# A helical minibinder against a DUF6415 protein

A histidine stood midway along the site, one helical turn from a glutamate, with a tyrosine and several basic side chains farther out. This surface belonged to the target, a DUF6415 family natural product biosynthesis protein from Streptomyces, possibly a single domain of it. All structures and binding outcomes here were computed predictions, and none came from an assay.

Target sequence: MQDVAIALGLADMAPTGPTTRDVITRLRAHIEASLDGADRFVLTVPRTAHRRYIVSETIQHARSLIAAPVDQGDPAARLRLLAKAADHLSQYAQAYSIRRDGL

Starting binder sequence: MESRAERRARILRLFEELIDVLLDFDRNGITEESLRRFERLAEEIEAAAREDPEFSPYLRRTLRMKRRFLS

The 71-residue binder met the target through its first and third helices. Each design was made from the best one so far, called the reference, and compared with it. Mutations were always in the binder.

## Along the first helix

The first design combined Leu23Glu and Glu54Ala. Leu23 had rested against the target's His88, while the binder's Glu54 had no steady partner on the target. Predicted affinity worsened greatly, and no reliable binding arrangement emerged. A charge in place of a greasy contact was a plausible cause, but the two mutations could not be separated.

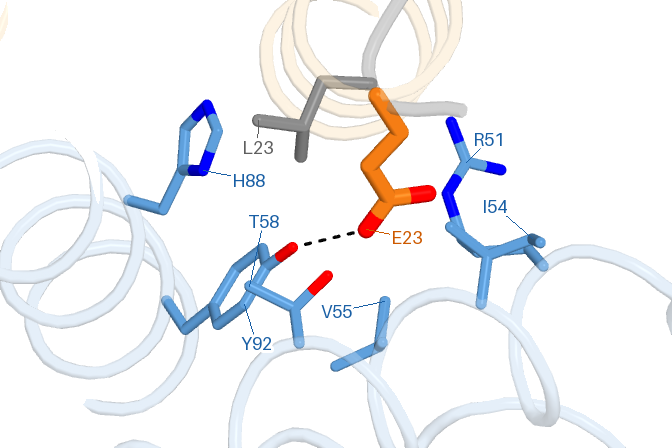
Leu23Glu near the target's Arg51, Ile54 and His88, with the old side chain gray, the new one orange and target residues blue. Only one of the repeated predictions is pictured each time, with dashes for its possible hydrogen bonds; some don't hold up in repeat predictions, and the text doesn't count them.

Arg13Glu reversed the charge of a residue with no lasting target contact. Against the reference, this variant was predicted to bind tighter, and it became the new reference. Glu13 made no steady contact either, but the binder's Glu16 gained a hydrogen bond to target His61, and its Arg61 gained one to the backbone of target Glu57. The benefit seemed indirect, perhaps because negative charge suited a helix facing the target's Arg80 and Lys84.

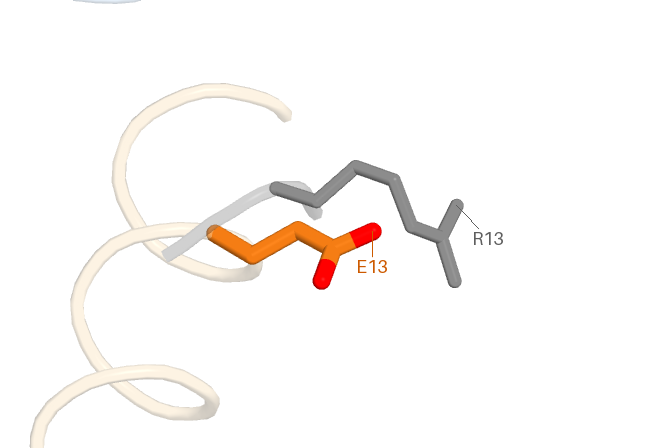
Arg13Glu, with no target residue close enough to be drawn.

Leu12Gln put a polar amide where leucine had only grazed the target's Leu81. It rendered the binder less potent in the prediction. Gln12 actually lay more fully against Leu81, so contact alone did not explain the loss. Shielding an amide from water beside a hydrocarbon may have carried a cost.

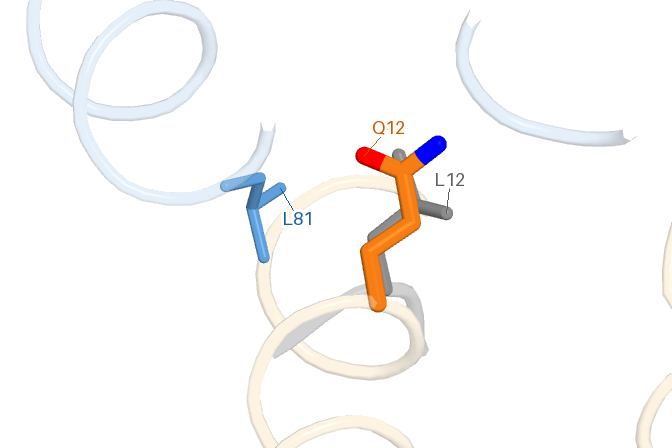
Leu12Gln beside the target's Leu81.

Next came Phe15Leu, at a ring that had leaned on the target's His61. Predicted affinity worsened, and the binder could no longer be placed with confidence. Leucine kept the hydrophobic character but probably could not replace a broad, flat face against the histidine.

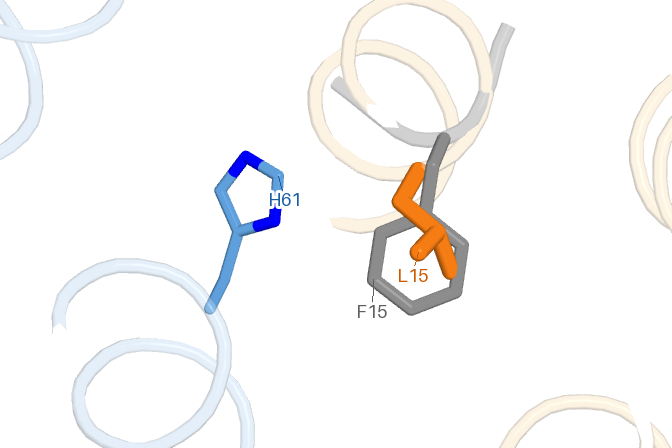
Phe15Leu beside the target's His61.

## The third helix, opposite the target's Glu57

Arg61Ser shortened a binder residue that had formed a salt bridge with the target's Glu57, hydrogen-bonded to its backbone and lain along Gln60. The variant was predicted to bind far more weakly than the reference, with no dependable pose. Serine presumably lacked both the reach and the charge for those interactions.

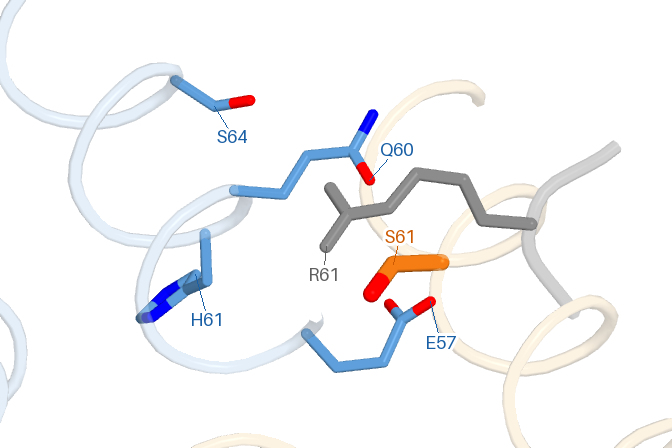
Arg61Ser facing the target's Glu57, Gln60, His61 and Ser64.

Met65Gly removed a binder side chain that had nestled against the target's Tyr53 and Glu57, at a position that also shared a backbone hydrogen bond with Tyr53. The modelled binder became far less potent, and its placement was uncertain. Glycine likely left a gap in the interface and may also have loosened the helix.

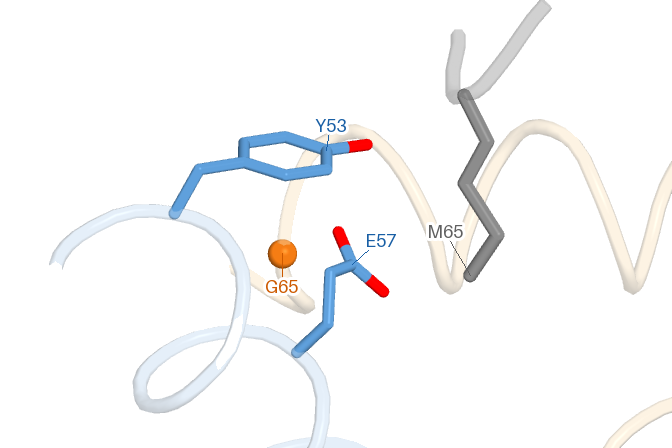
Met65Gly laid onto the earlier pose, beside the target's Tyr53 and Glu57.

Arg61Gln offered a neutral amide in place of the arginine paired with target Glu57. Predicted affinity fell sharply, and no convincing complex formed. Glutamine is longer than serine and can donate hydrogen bonds, but that was apparently not enough here.

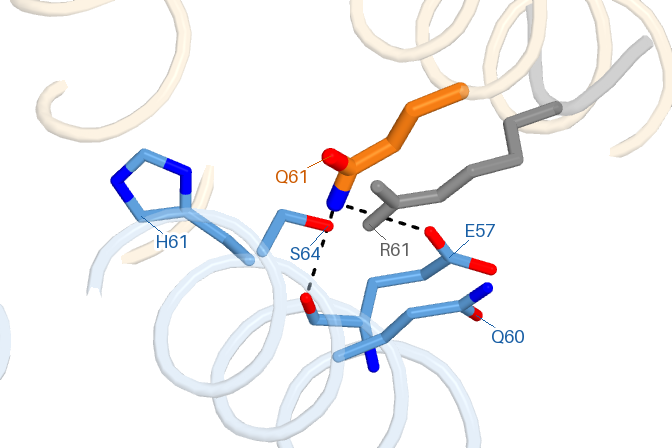
Arg61Gln facing the target's Glu57 and Gln60.

Ile30Leu and Arg61Lys came together, changing a loop residue that had brushed target His50 and the arginine that had held Glu57. The pair was predicted to bind more weakly than the reference. Leu30 had no steady contact, while Lys61 kept the salt bridge and hydrogen-bonded to target Gln60. The bond to the Glu57 backbone disappeared, as did the binder's Glu16 salt bridge and Met65 backbone bond. Lysine seemed a partial substitute for arginine, though the loop mutation may have shared in the loss.

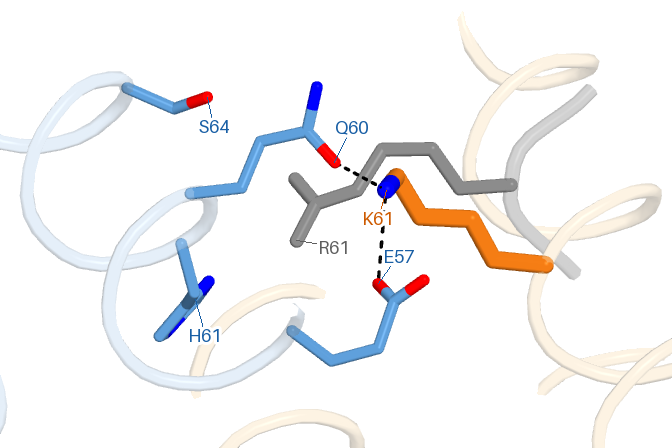
Arg61Lys facing the target's Glu57 and Gln60.

Leu12Asn with Arg61Ile altered both the light touch on target Leu81 and the salt bridge to Glu57. Together they rendered the binder far less potent in the prediction and left its position unresolved. Either could have contributed, since one made a greasy residue polar and the other removed a charge pair.

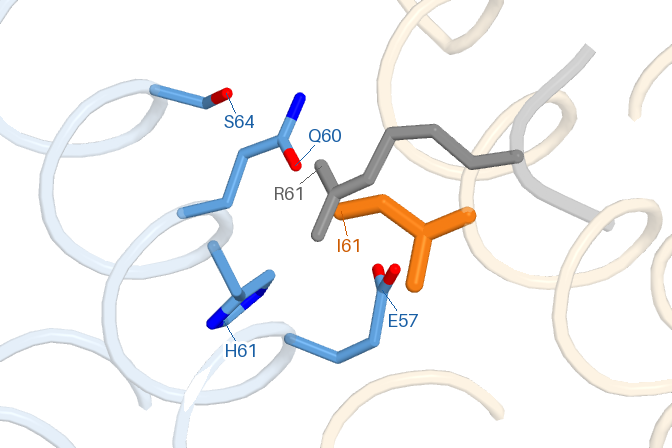
Arg61Ile facing the target's Glu57, Gln60 and His61.

Arg61Gln and Met65Asn replaced neighbours on the third helix that had jointly covered the target's Tyr53, Glu57 and Gln60. Predicted affinity worsened greatly, with no trustworthy pose. Arg61Gln had already done as much alone, so little could be learned about Asn65.

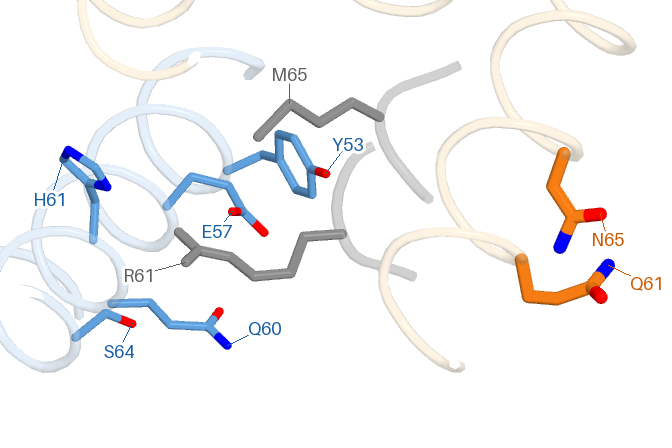
Arg61Gln and Met65Asn laid onto the earlier pose, near the target's Tyr53, Glu57 and Gln60.

Arg61Ile was then made by itself, again removing the arginine from target Glu57 and Gln60. This variant was predicted to bind far more weakly than the reference and found no settled arrangement. The mutation was therefore sufficient for a large loss without Leu12Asn, probably because a branched hydrocarbon offers a carboxylate nothing to pair with.

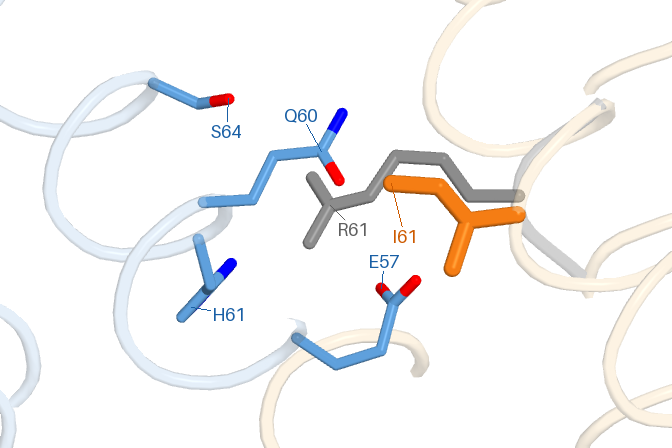
Arg61Ile laid onto the earlier pose, facing the target's Glu57 and Gln60.

## Around the target's His50, Arg51 and Ile54

Asp26Glu lengthened an acid that had formed a salt bridge with target Arg51 and lain against Arg51 and Ile54. It made the modelled binder less potent. Glu26 retained those contacts, but the bond from binder Glu16 to target His61 was lost, along with the salt bridge from binder Arg64 to target Glu57. The extra methylene may have nudged the binder out of register.

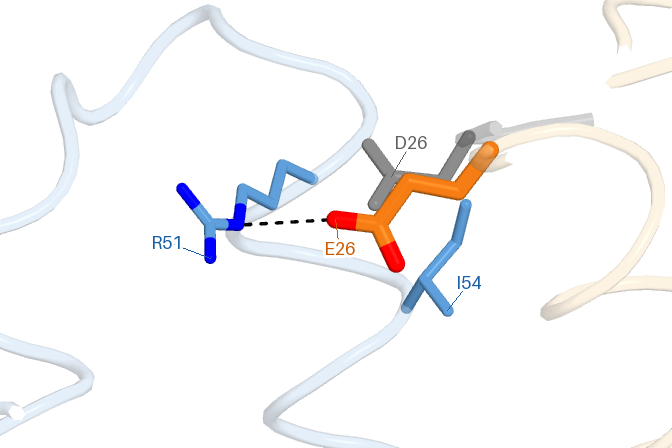
Asp26Glu beside the target's Arg51 and Ile54.

The next design carried Ile11Ala and Ile19Leu. Ile11 had made no steady target contact, whereas Ile19 had sat against the target's Glu57 and His61. Predicted affinity was roughly maintained, and the reference stayed. Ala11 remained clear of the target, Leu19 kept only His61, and the binder's Leu23 moved from target His88 to Ile54. A similar hydrophobic shape seemed tolerable at position 19.

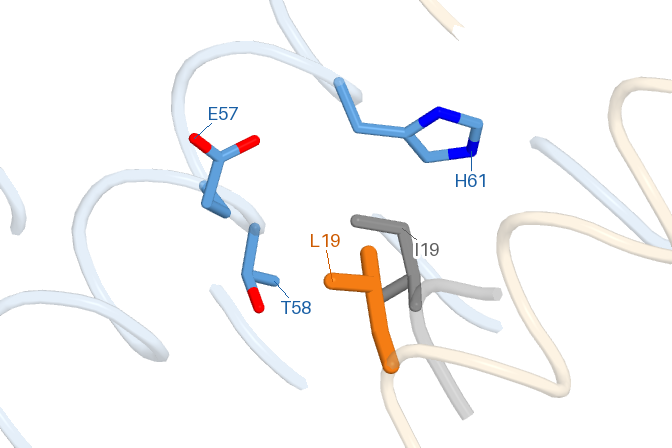
Ile19Leu beside the target's Glu57, Thr58 and His61.

Ile30Thr changed the loop residue that had skimmed target His50. Variant and reference were predicted to bind about equally, so the mutation was not kept. Thr30 made no steady contact, suggesting that the original touch had contributed little.

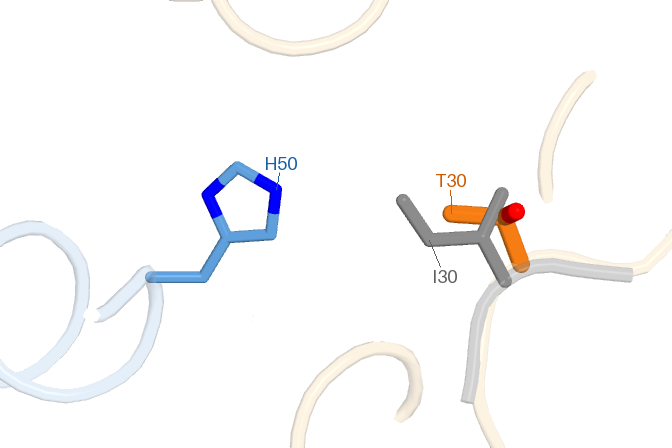
Ile30Thr near the target's His50.

Arg68Leu replaced a binder side chain that had hydrogen-bonded to target His50 and rested on Tyr53. It rendered the binder less potent in the prediction. Leu68 still met Tyr53 but could not bond to His50. The binder's Leu12 and Leu23 picked up contacts with target Leu65 and Ile54, while its Glu16 salt bridge and Met65 backbone bond vanished. Added hydrophobic contact apparently did not repay the polar losses.

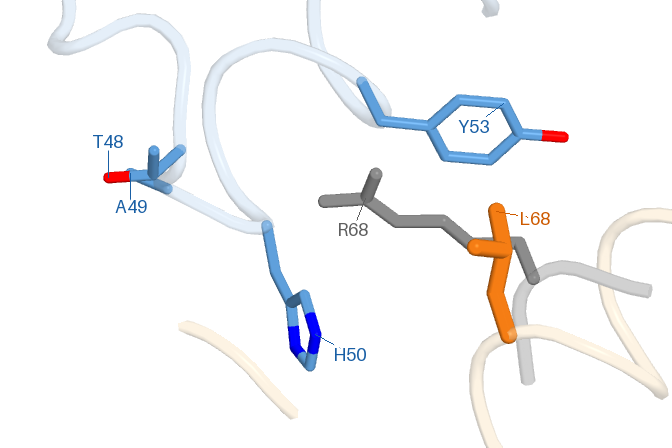
Arg68Leu near the target's His50 and Tyr53.

## Both helices across the site

Glu16Asp and Arg61Glu were made together. Glu16 had hydrogen-bonded to target His61, touched Leu81 and formed a salt bridge with Lys84, while Arg61 had gripped target Glu57. Predicted affinity improved, and this design became the reference. The binder shifted, with Asp16 keeping the Lys84 bridge and Glu61 bonding to target His61 and lying against Ser64. The binder's Leu12 reached target Ala77, and its Phe15 and Ile19 reached Leu81, while Met65 left target Tyr53. A different seating may have made up for the missing arginine, though neither mutation could be credited from this design alone.

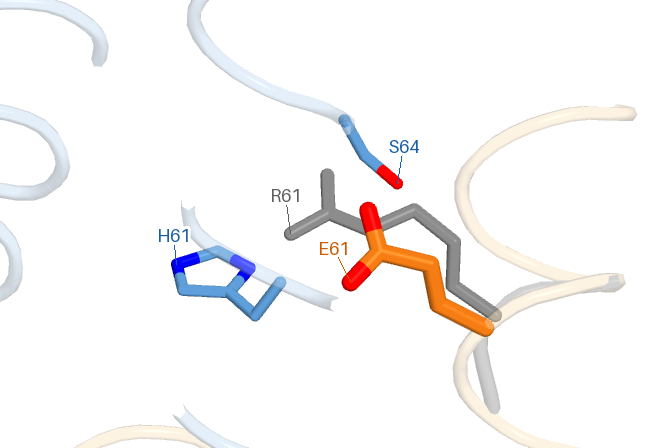
Arg61Glu near the target's His61 and Ser64, with the old binder laid onto the new pose.

Leu22Met and Phe69Tyr altered two hydrophobic residues. Leu22 had lain against the target's Ile54, Glu57 and Thr58, and Phe69 against Tyr53, Ile54 and Glu57. The variant was predicted to bind far more weakly than the reference, and no credible pose remained. A longer chain or an added hydroxyl may have crowded this shared patch, but which one mattered was unclear.

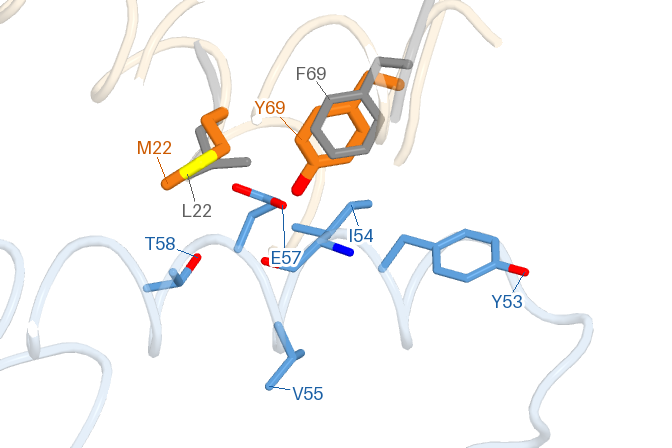
Leu22Met and Phe69Tyr laid onto the earlier pose, around the target's Tyr53, Ile54, Glu57 and Thr58.

Glu61Arg put arginine back where the binder's glutamate had met target His61 and Ser64. It rendered the binder far more potent in the prediction, giving a new reference. The pose moved again, and Arg61 recovered its salt bridge and backbone bond with target Glu57 and its contact with Gln60. Asp16 now bonded to target His61, and Leu12 traded target Ala77 for Leu65. Arginine thus outperformed glutamate in an otherwise identical binder, which suggested that the earlier gain had come from Asp16.

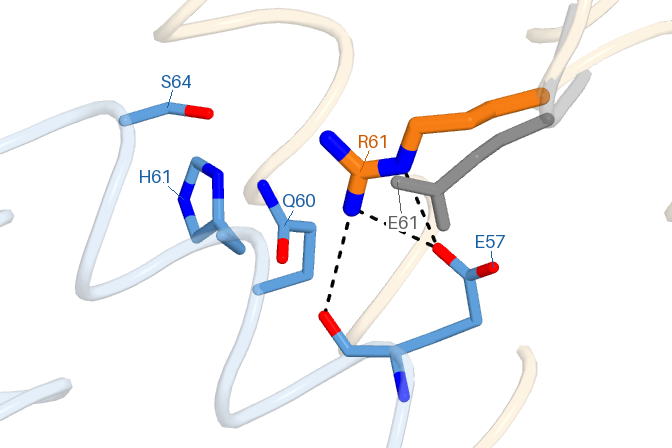
Glu61Arg facing the target's Glu57 and Gln60, with the old binder laid onto the new pose.

Leu23Glu was logged on its own, at a leucine that by then rested on target Ile54. Predicted affinity worsened. Glu23 formed a salt bridge with target Arg51, but the binder's Asp26 lost its close fit against that arginine, and the hydrogen bonds from Asp16 to target His61 and from Arg61 to the Glu57 backbone disappeared. The new charge pair probably cost more in packing and alignment than it returned.

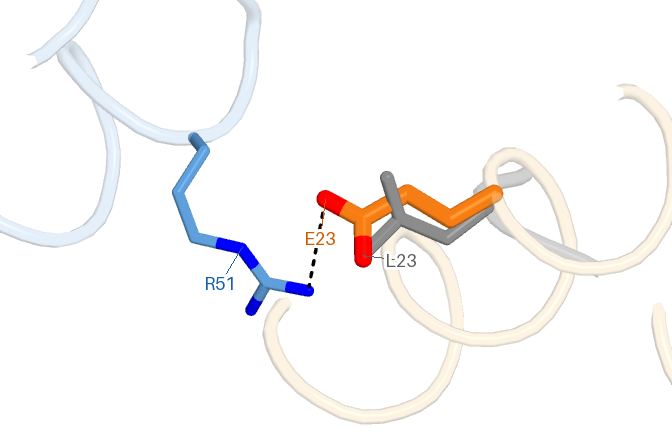
Leu23Glu near the target's Arg51, with the old binder laid onto the new pose.

## The whole interface

The best design carried Arg13Glu and Glu16Asp, with the original arginine restored at position 61. It was predicted to bind far better than the starting binder, through a confidently modelled interface in which Glu13 now touched the target's Ala77 and Leu81.

Final binder sequence: MESRAERRARILELFDELIDVLLDFDRNGITEESLRRFERLAEEIEAAAREDPEFSPYLRRTLRMKRRFLS

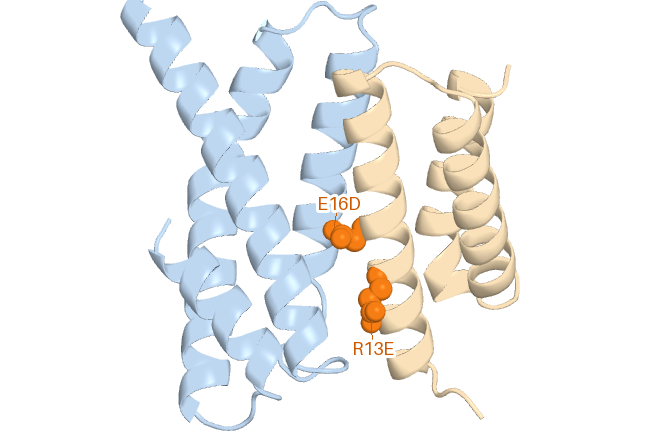
The final complex, with the target pale blue, the binder pale orange and side chains that differ from the start as orange spheres.

The predictions favored charged side chains of the right length around a hydrophobic centre. Binder position 61 did best as arginine, engaging both the side chain and backbone of target Glu57. Aspartate was preferred to glutamate at position 16, facing target His61 and Lys84, and at position 26, facing Arg51. Glutamate was favored over arginine at position 13, and Arg68 suited the target's His50 and Tyr53.

Between these, the models favored an aromatic ring at position 15 against target His61, methionine at 65 against Tyr53, and leucines at 12 and 23. Leu22 and Phe69 were best retained, although they were only changed together. Positions 11, 19 and 30 appeared more forgiving. The changes to avoid were neutral replacements for Arg61, glycine at 65, and polar groups at the hydrophobic contacts, even when they offered a new salt bridge.